# Substitutions in a minibinder against an archaeal DUF424 protein

The target was a DUF424 domain-containing protein from Archaea.

Target sequence: MILVKIHKSQDKEIISLCDKDLIGKTLQDGEIHLEVSESFYKGDEIKDEKELLDLLEKCPNINILGKESVEFAIKNNIIEKSNIIKIKGVPYAIKVAL

Starting binder sequence: GSAPEYSISAKTAVEILRELRGVKIERVSPTEVLIEKSDETERRIREVFKKHGYEELFSEKLTPEDYEKLVILFASIKAPLTIIAQ

This is the structural model for those sequences.
Amino acid sequence: MILVKIHKSQDKEIISLCDKDLIGKTLQDGEIHLEVSESFYKGDEIKDEKELLDLLEKCPNINILGKESVEFAIKNNIIEKSNIIKIKGVPYAIKVAL
Amino acid sequence: GSAPEYSISAKTAVEILRELRGVKIERVSPTEVLIEKSDETERRIREVFKKHGYEELFSEKLTPEDYEKLVILFASIKAPLTIIAQ
């Protein structure tokens, strides 16, 4: 199950996608420490997939964590497979506009 | 290439963060960080981005607009992600 959280402040927007079962965990892989915090990742379940895809295609900054979330993003051409890393075996991807 | 200059991968983002370890970047909210502004910080940021092929995304001297791009980049990757000091 994928959770979606929209972080919007004035002219800045980040959308996070995260597998529900990862919420509250800490993923540590060498020097990398990823906190799956509720404040950043605990959003809402997907209710309208088409509306979500429209938002994702227009959002310059997307943060994607987990097998289901990353597979959804690849399937819908939001991110490419080559842009994925694994943190303690968990897929993680970002899209950042510069 | 197919991707515009907008797609920095998670792998590259982690490498950039690792290489900027000495730069003070403090998370304030999910969409904001504070970046220490100094000649040394600007030089270091430009060196790291040049190494990764992104120098042309930023002006020779970092403008306020360039710093806004950096704020969004670092907020996007530092909100959940920390590089633990040894």
């Amino acid at each position: 199950m994928i959770l979606v959280k929209i972080h919007k402040s004035q002219d800045k927007e980040i959308i996070s996608l995260c597998d529900k079962d990862l919420i509250g965990k800490t993923l540590q892989d060498g020097e990398i420490h990823l906190e799956v915090s509720e404040s950043f990742y605990k959003g809402d379940e997907i209710k309208d997939e088409k509306e979500l895809l429209d938002l994702l295609e227009k959002c310059p900054n997307i943060n994607i964590l987990g097998k289901e979330s990353v597979e959804f993003a690849i399937k819908n051409n939001i991110i490419e497979k080559s842009n994925i890393i694994k943190i303690k075996g968990v897929p993680y991807a970002i899209k950042v506009a510069l | 290439g197919s991707a515009p200059e907008y797609s920095i991968s998670a792998k590259t983002a982690v490498e950039i963060l690792r290489e900027l370890r000495g730069v003070k970047i403090e998370r304030v909210s999910p969409t904001e960080v504070l970046i220490e502004k100094s000649d040394e910080t600007e030089r270091r940021i430009r060196e790291v981005f040049k190494k990764h092929g992104y120098e042309e995304l930023f002006s020779e001297k970092l403008t306020p607009e360039d710093y806004e791009k950096l704020v969004i980049l670092f907020a996007s990757i530092k909100a959940p992600l920390t590089i633990i000091a040894q």

All structures and binding outcomes here were computed, not measured.

## Step 1: E56G

The binder's Glu56 sat in a loop, without lasting contact with the target. The predicted effect of E56G on binding was negligible. Glycine made no stable contact either, suggesting that this side chain contributed little. The starting design was retained.

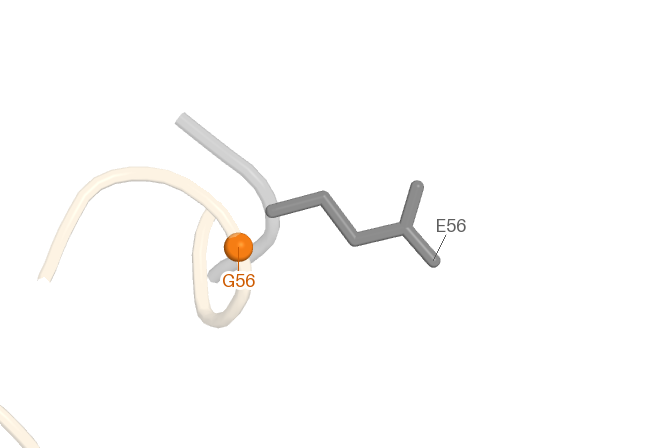
E56G, with the old side chain gray and the new orange; target residues, blue elsewhere, were too distant to draw. Throughout, dashed lines are the polar contacts of just the one model drawn; a bond that most other predictions lack is treated as absent in the text.

## Step 2: Y6W+P80L

The binder's loop residue Tyr6 rested on target Leu98, while Pro80 in helix 3 touched target Leu34, Phe40 and Tyr41 and shared a backbone hydrogen bond with Glu35. Judged against the best design so far, the variant's modelled hold was neither firmer nor looser. Trp6 added a backbone bond to Leu98, while Leu80 lost Leu34, so gains and losses may have cancelled. Neither substitution was kept.

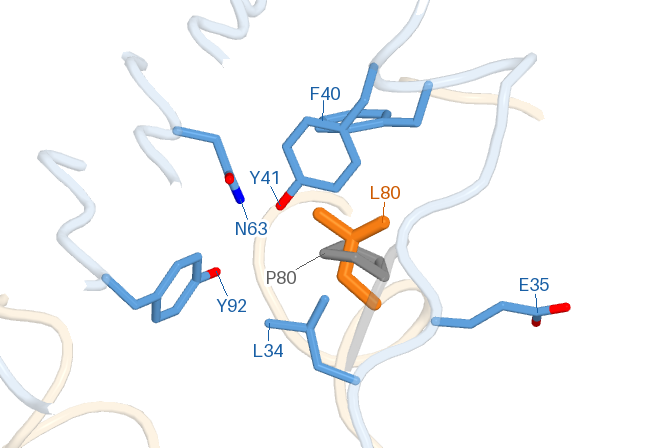
P80L beside target Leu34, Glu35, Phe40 and Tyr41.

## Step 3: T82G

Thr82, in binder strand 3, paired through its backbone with target His33. T82G left predicted binding essentially unchanged and was set aside. Glycine preserved that hydrogen bond, which probably explained why the side chain was dispensable.

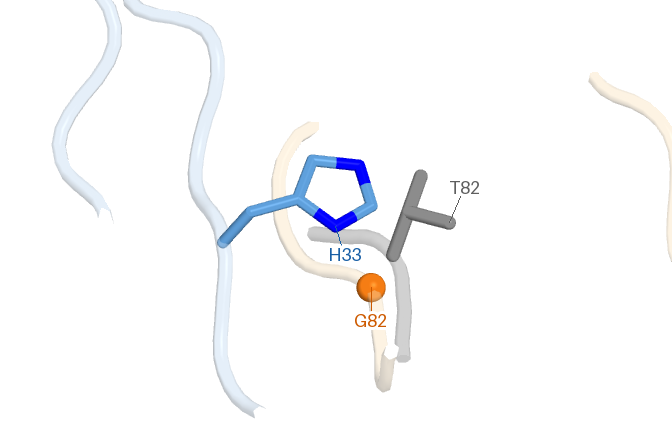
T82G beside target His33.

## Step 4: Y6D

This substitution replaced the binder's Tyr6 ring, which lay against target Leu98, with a short acidic side chain. Y6D made for a better predicted binder and was carried forward. Asp6 formed a backbone hydrogen bond with Leu98, binder Tyr54 gained contact with that leucine, and helix 3 contacts shifted. Trp6 had made the same bond without a net gain, so the bond alone was an incomplete explanation.

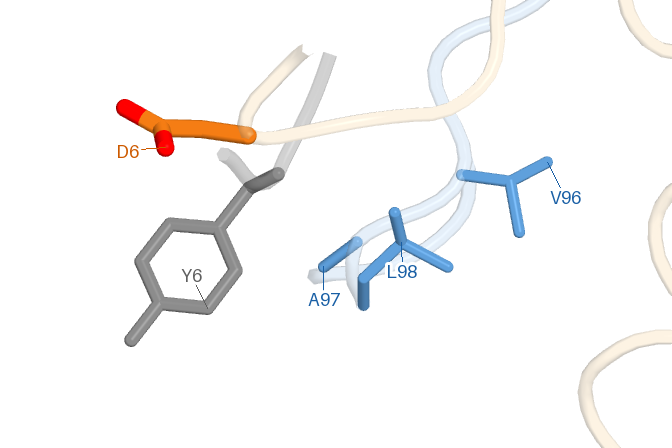
Y6D near target Val96, Ala97 and Leu98.

## Step 5: P80S

In the Y6D design, binder Pro80 touched target Phe40 and Tyr41. The computed effect of P80S was favorable, and it was adopted. Ser80 hydrogen-bonded to Tyr41 and restored the backbone pairing with target Glu35. Its small hydroxyl-bearing side chain probably suited the tyrosine, offering a polar partner that proline and leucine lacked.

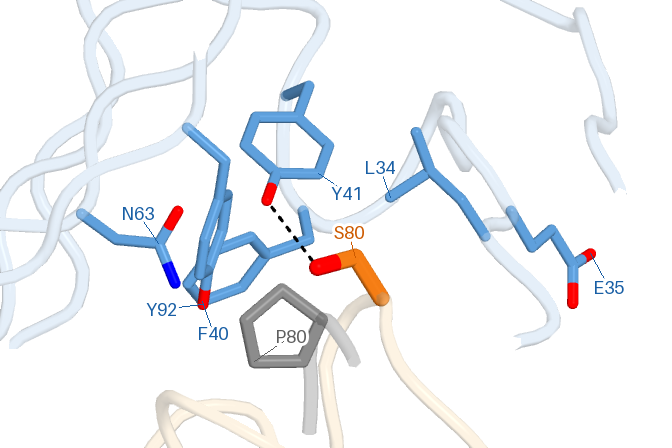
P80S among target Leu34, Glu35, Phe40 and Tyr41.

## Step 6: S76N

Ser76, in binder helix 3, hydrogen-bonded to target Asn63 through backbone and side chain. Compared with the best design so far, the variant's predicted grip was about the same. Asn76 kept those bonds, added one to the target's Ile62 backbone, and reached Ile14, Ile94 and Val96. The extra contacts brought no evident benefit, and serine stayed.

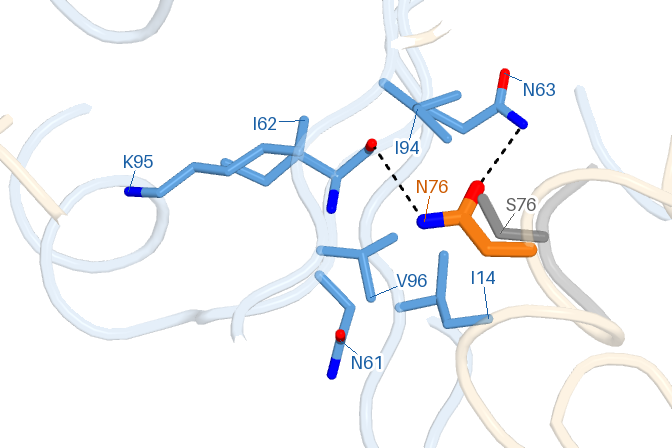
S76N with target Ile14, Ile62, Asn63, Ile94 and Val96.

## Step 7: I8L+A79F

The binder's loop residue Ile8 touched target Val96 and Leu98 and paired with the Val96 backbone; Ala79, in helix 3, met target Phe40. Together the substitutions left expected binding about level and were dropped. Leu8 kept the backbone bond but lost Val96 packing, while Phe79 traded Phe40 for target Ile32, Leu34 and Tyr92. One set of hydrophobic contacts seemingly stood in for another.

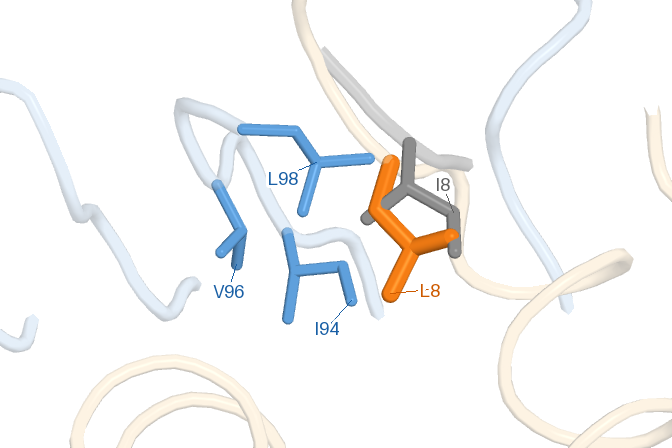
I8L near target Ile94, Val96 and Leu98.

## Step 8: A13G+E32Q

Ala13, in binder helix 1, grazed target Ile94, and Glu32, in strand 2, formed a salt bridge with target Lys12. The pair made for a worse binder in the prediction and was rejected. Gly13 had no stable contact, and neutral Gln32 touched Lys12 without the bridge. Lost charge pairing, a helix loosened by glycine, or both could have been responsible.

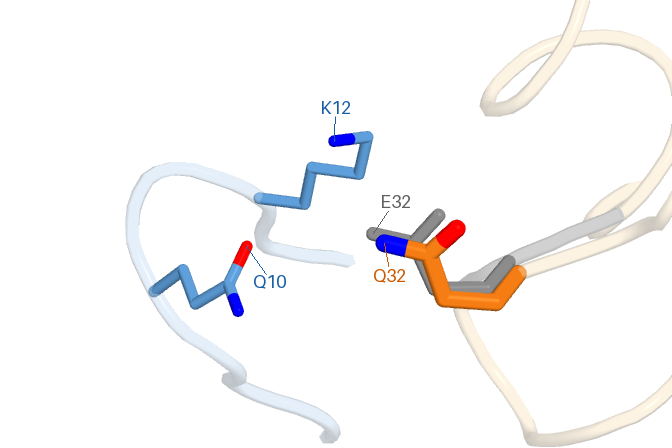
E32Q beside target Gln10 and Lys12.

## Step 9: L81Y

Leu81, in binder strand 3, nestled against target Leu34, Ile87 and Tyr92. The modelled effect of L81Y was strongly unfavorable, so leucine remained. Tyr81 touched target Ile32 and Leu34 but lost Ile87 and Tyr92. A rigid ring with a polar tip probably fitted this hydrophobic patch poorly.

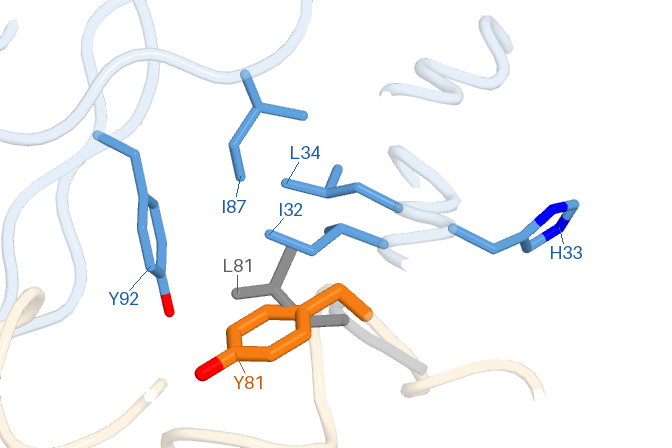
L81Y among target Ile32, Leu34, Ile87 and Tyr92.

## Step 10: I8F

Binder Ile8 lay against target Val96 and Leu98, with a backbone bond to the former. Relative to the best design so far, I8F gave neither a firmer nor a looser computed hold and was not kept. Phe8 retained only Leu98 packing, but binder Ala10 gained a backbone bond with target Asn83, which may have compensated.

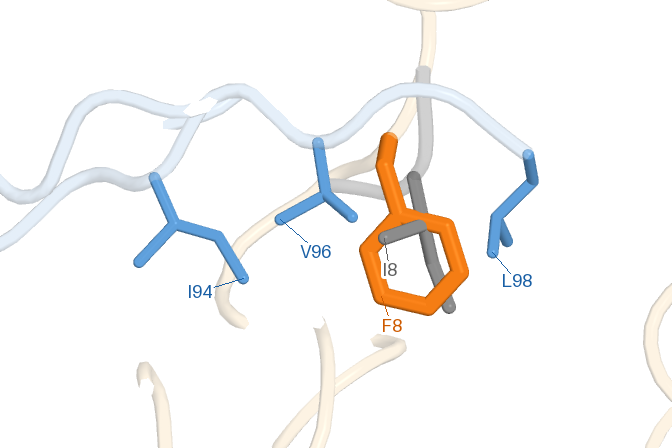
I8F near target Ile94, Val96 and Leu98.

## Step 11: K69R+I84V

Lys69, in binder helix 3, touched target Leu98 and hydrogen-bonded to its backbone. The binder's loop residue Ile84 paired with the target's Glu31 backbone and leaned on His33. K69R+I84V left predicted binding much as it was, and neither was adopted. Arg69 kept the packing without the bond, while Val84 kept both contacts and added Glu31 packing. These conservative swaps apparently preserved what mattered.

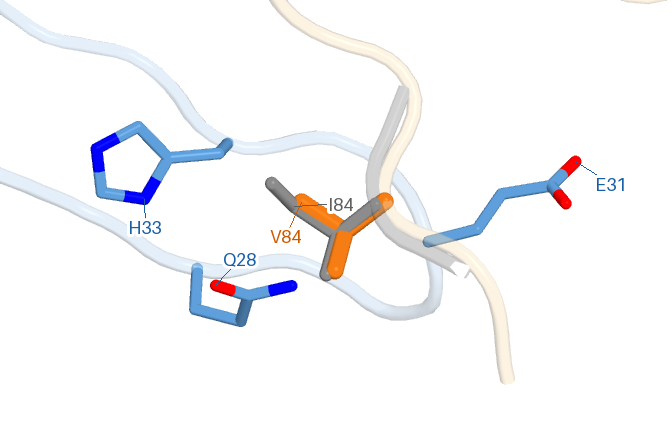
I84V beside target Gln28, Glu31 and His33.

## Step 12: I83Q

Ile83, in binder strand 3, rested against target Glu31. I83Q made for a poorer modelled binder and was discarded. Gln83 shifted to target His33, touching it and pairing with its backbone, while Glu31 lost its salt bridge to binder Arg21 and its backbone bond to binder Ile84. A polar side chain here probably unsettled the end of the strand.

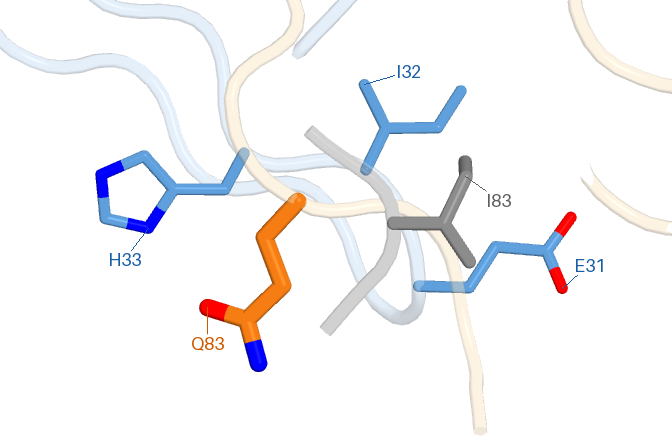
I83Q alongside target Glu31, Ile32 and His33.

## Step 13: S76D

Binder Ser76, hydrogen-bonded to target Asn63, became aspartate. The predicted effect was unfavorable, and S76D was dropped. Asp76 kept the bonds and touched target Ile14 and Val96. Because similarly sized asparagine had been tolerated, the likely cost was placing a charge beside hydrophobic side chains.

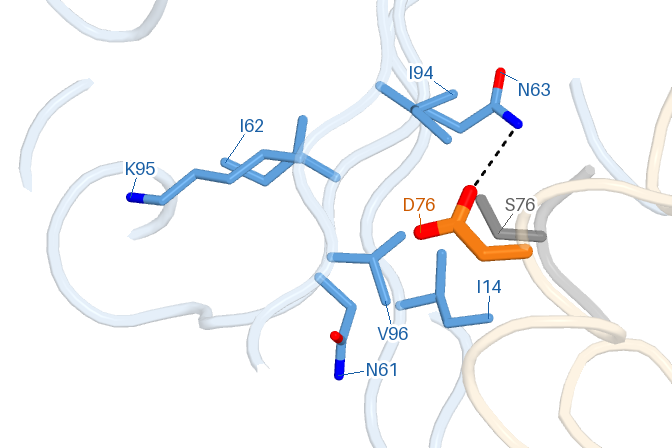
S76D with target Ile14, Asn63 and Val96.

## Step 14: A79D

The methyl group of binder Ala79 sat against target Phe40. Judged against the best design so far, the A79D variant's expected hold was far looser, so alanine stayed. Asp79 only brushed target Ser37 and Phe40, and binder Pro30 lost Phe40 as well. A carboxylate was presumably a poor partner for that aromatic surface.

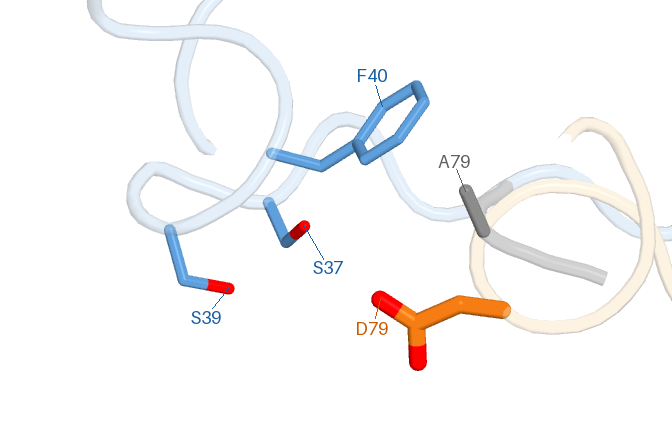
A79D near target Ser37, Ser39 and Phe40.

## Step 15: S76N+I83L

Binder Ser76 bonded to target Asn63, and binder Ile83 touched target Glu31. S76N+I83L strengthened predicted binding, and both were carried forward. Asn76 repeated its contacts from step 6, Leu83 reached target Ile32 as well as Glu31, and binder Leu81 shifted from target Leu34 and Ile87 onto Ile32. Since S76N alone had been neutral, the gain probably depended on Leu83 improving packing around Ile32, with or without help from Asn76.

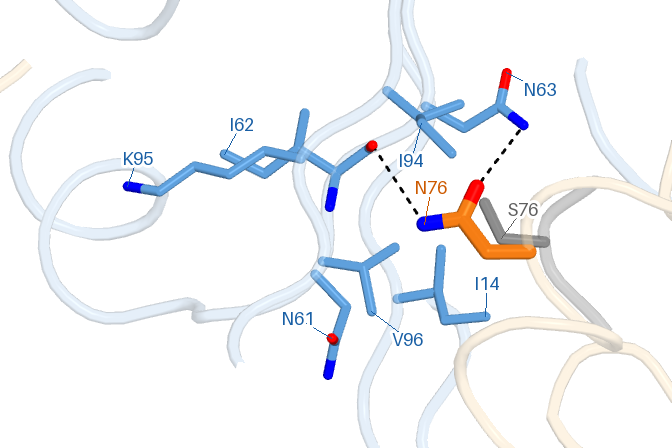
S76N among target Ile14, Ile62, Asn63, Ile94 and Val96.

## Step 16: L81F+L83V

Binder Leu81 now touched target Ile32 and Tyr92, and binder Leu83 covered target Glu31 and Ile32. L81F+L83V made for a much worse computed binder and was rejected. Phe81 met target Leu34 and Tyr92, and Val83 only Glu31, so neither reached Ile32. Step 9 suggested that a ring at 81 was costly, although the shorter valine could also have contributed.

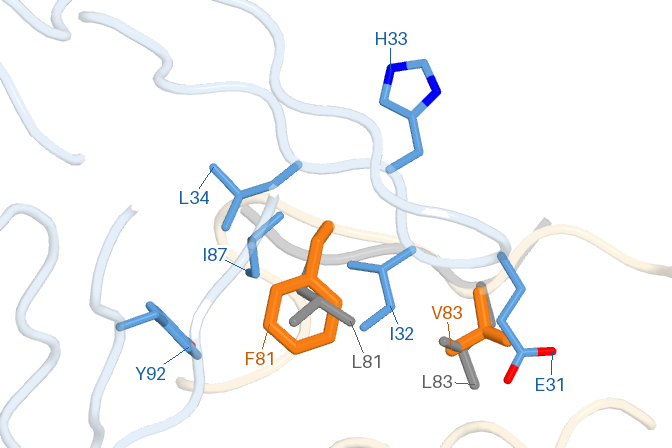
L81F+L83V with target Glu31, Ile32, Leu34 and Tyr92.

## Step 17: V14I+E56G

Val14, in binder helix 1, skimmed target Ile32 and Ile85, while binder Glu56 had no persistent target partner. The pair had no appreciable predicted effect and was not kept. Ile14 settled against Ile32 and Gly56 remained unengaged. Binder Leu81 lost target Tyr92, perhaps offsetting the added packing.

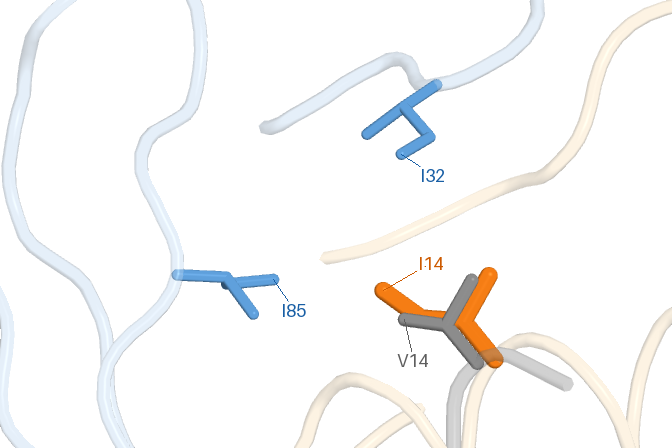
V14I near target Ile32 and Ile85.

## The resulting design

The best design overall came from step 15 and carried Y6D+S76N+P80S+I83L. It was predicted to bind far better than the start, with a confidently modelled interface.

Final binder sequence: GSAPEDSISAKTAVEILRELRGVKIERVSPTEVLIEKSDETERRIREVFKKHGYEELFSEKLTPEDYEKLVILFANIKASLTLIAQ

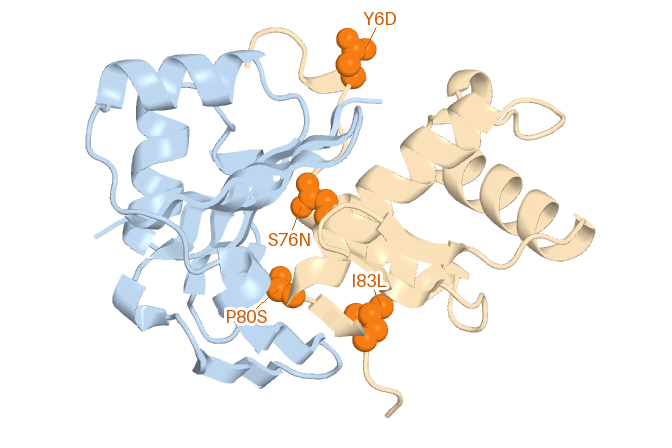
The final complex, with the target pale blue, the binder pale orange and the changed side chains as orange spheres.

The predictions favored a binder whose residues 80, 82 and 84 paired through their backbones with target Glu35, His33 and Glu31. The side chains at 82 and 84 tolerated the changes tried, whereas 81 and 83 did best as leucines against target Ile32. In helix 3, the preferred features were serine at 80 for target Tyr41, a nonpolar residue at 79 near target Phe40, and a neutral hydrogen-bonding residue at 76 for target Asn63.

Around this core, the models favored aspartate at binder position 6 beside target Leu98 and accepted several hydrophobic residues at 8. Salt bridges joined binder Arg18 and Arg21 to target Glu31, and binder Glu32 and Glu68 to target Lys12.

The predictions argued most strongly against aromatic rings at binder position 81 and a negative charge at 79. They also disfavored aspartate at 76, glutamine at 83, and removing the Glu32 charge while placing glycine at 13.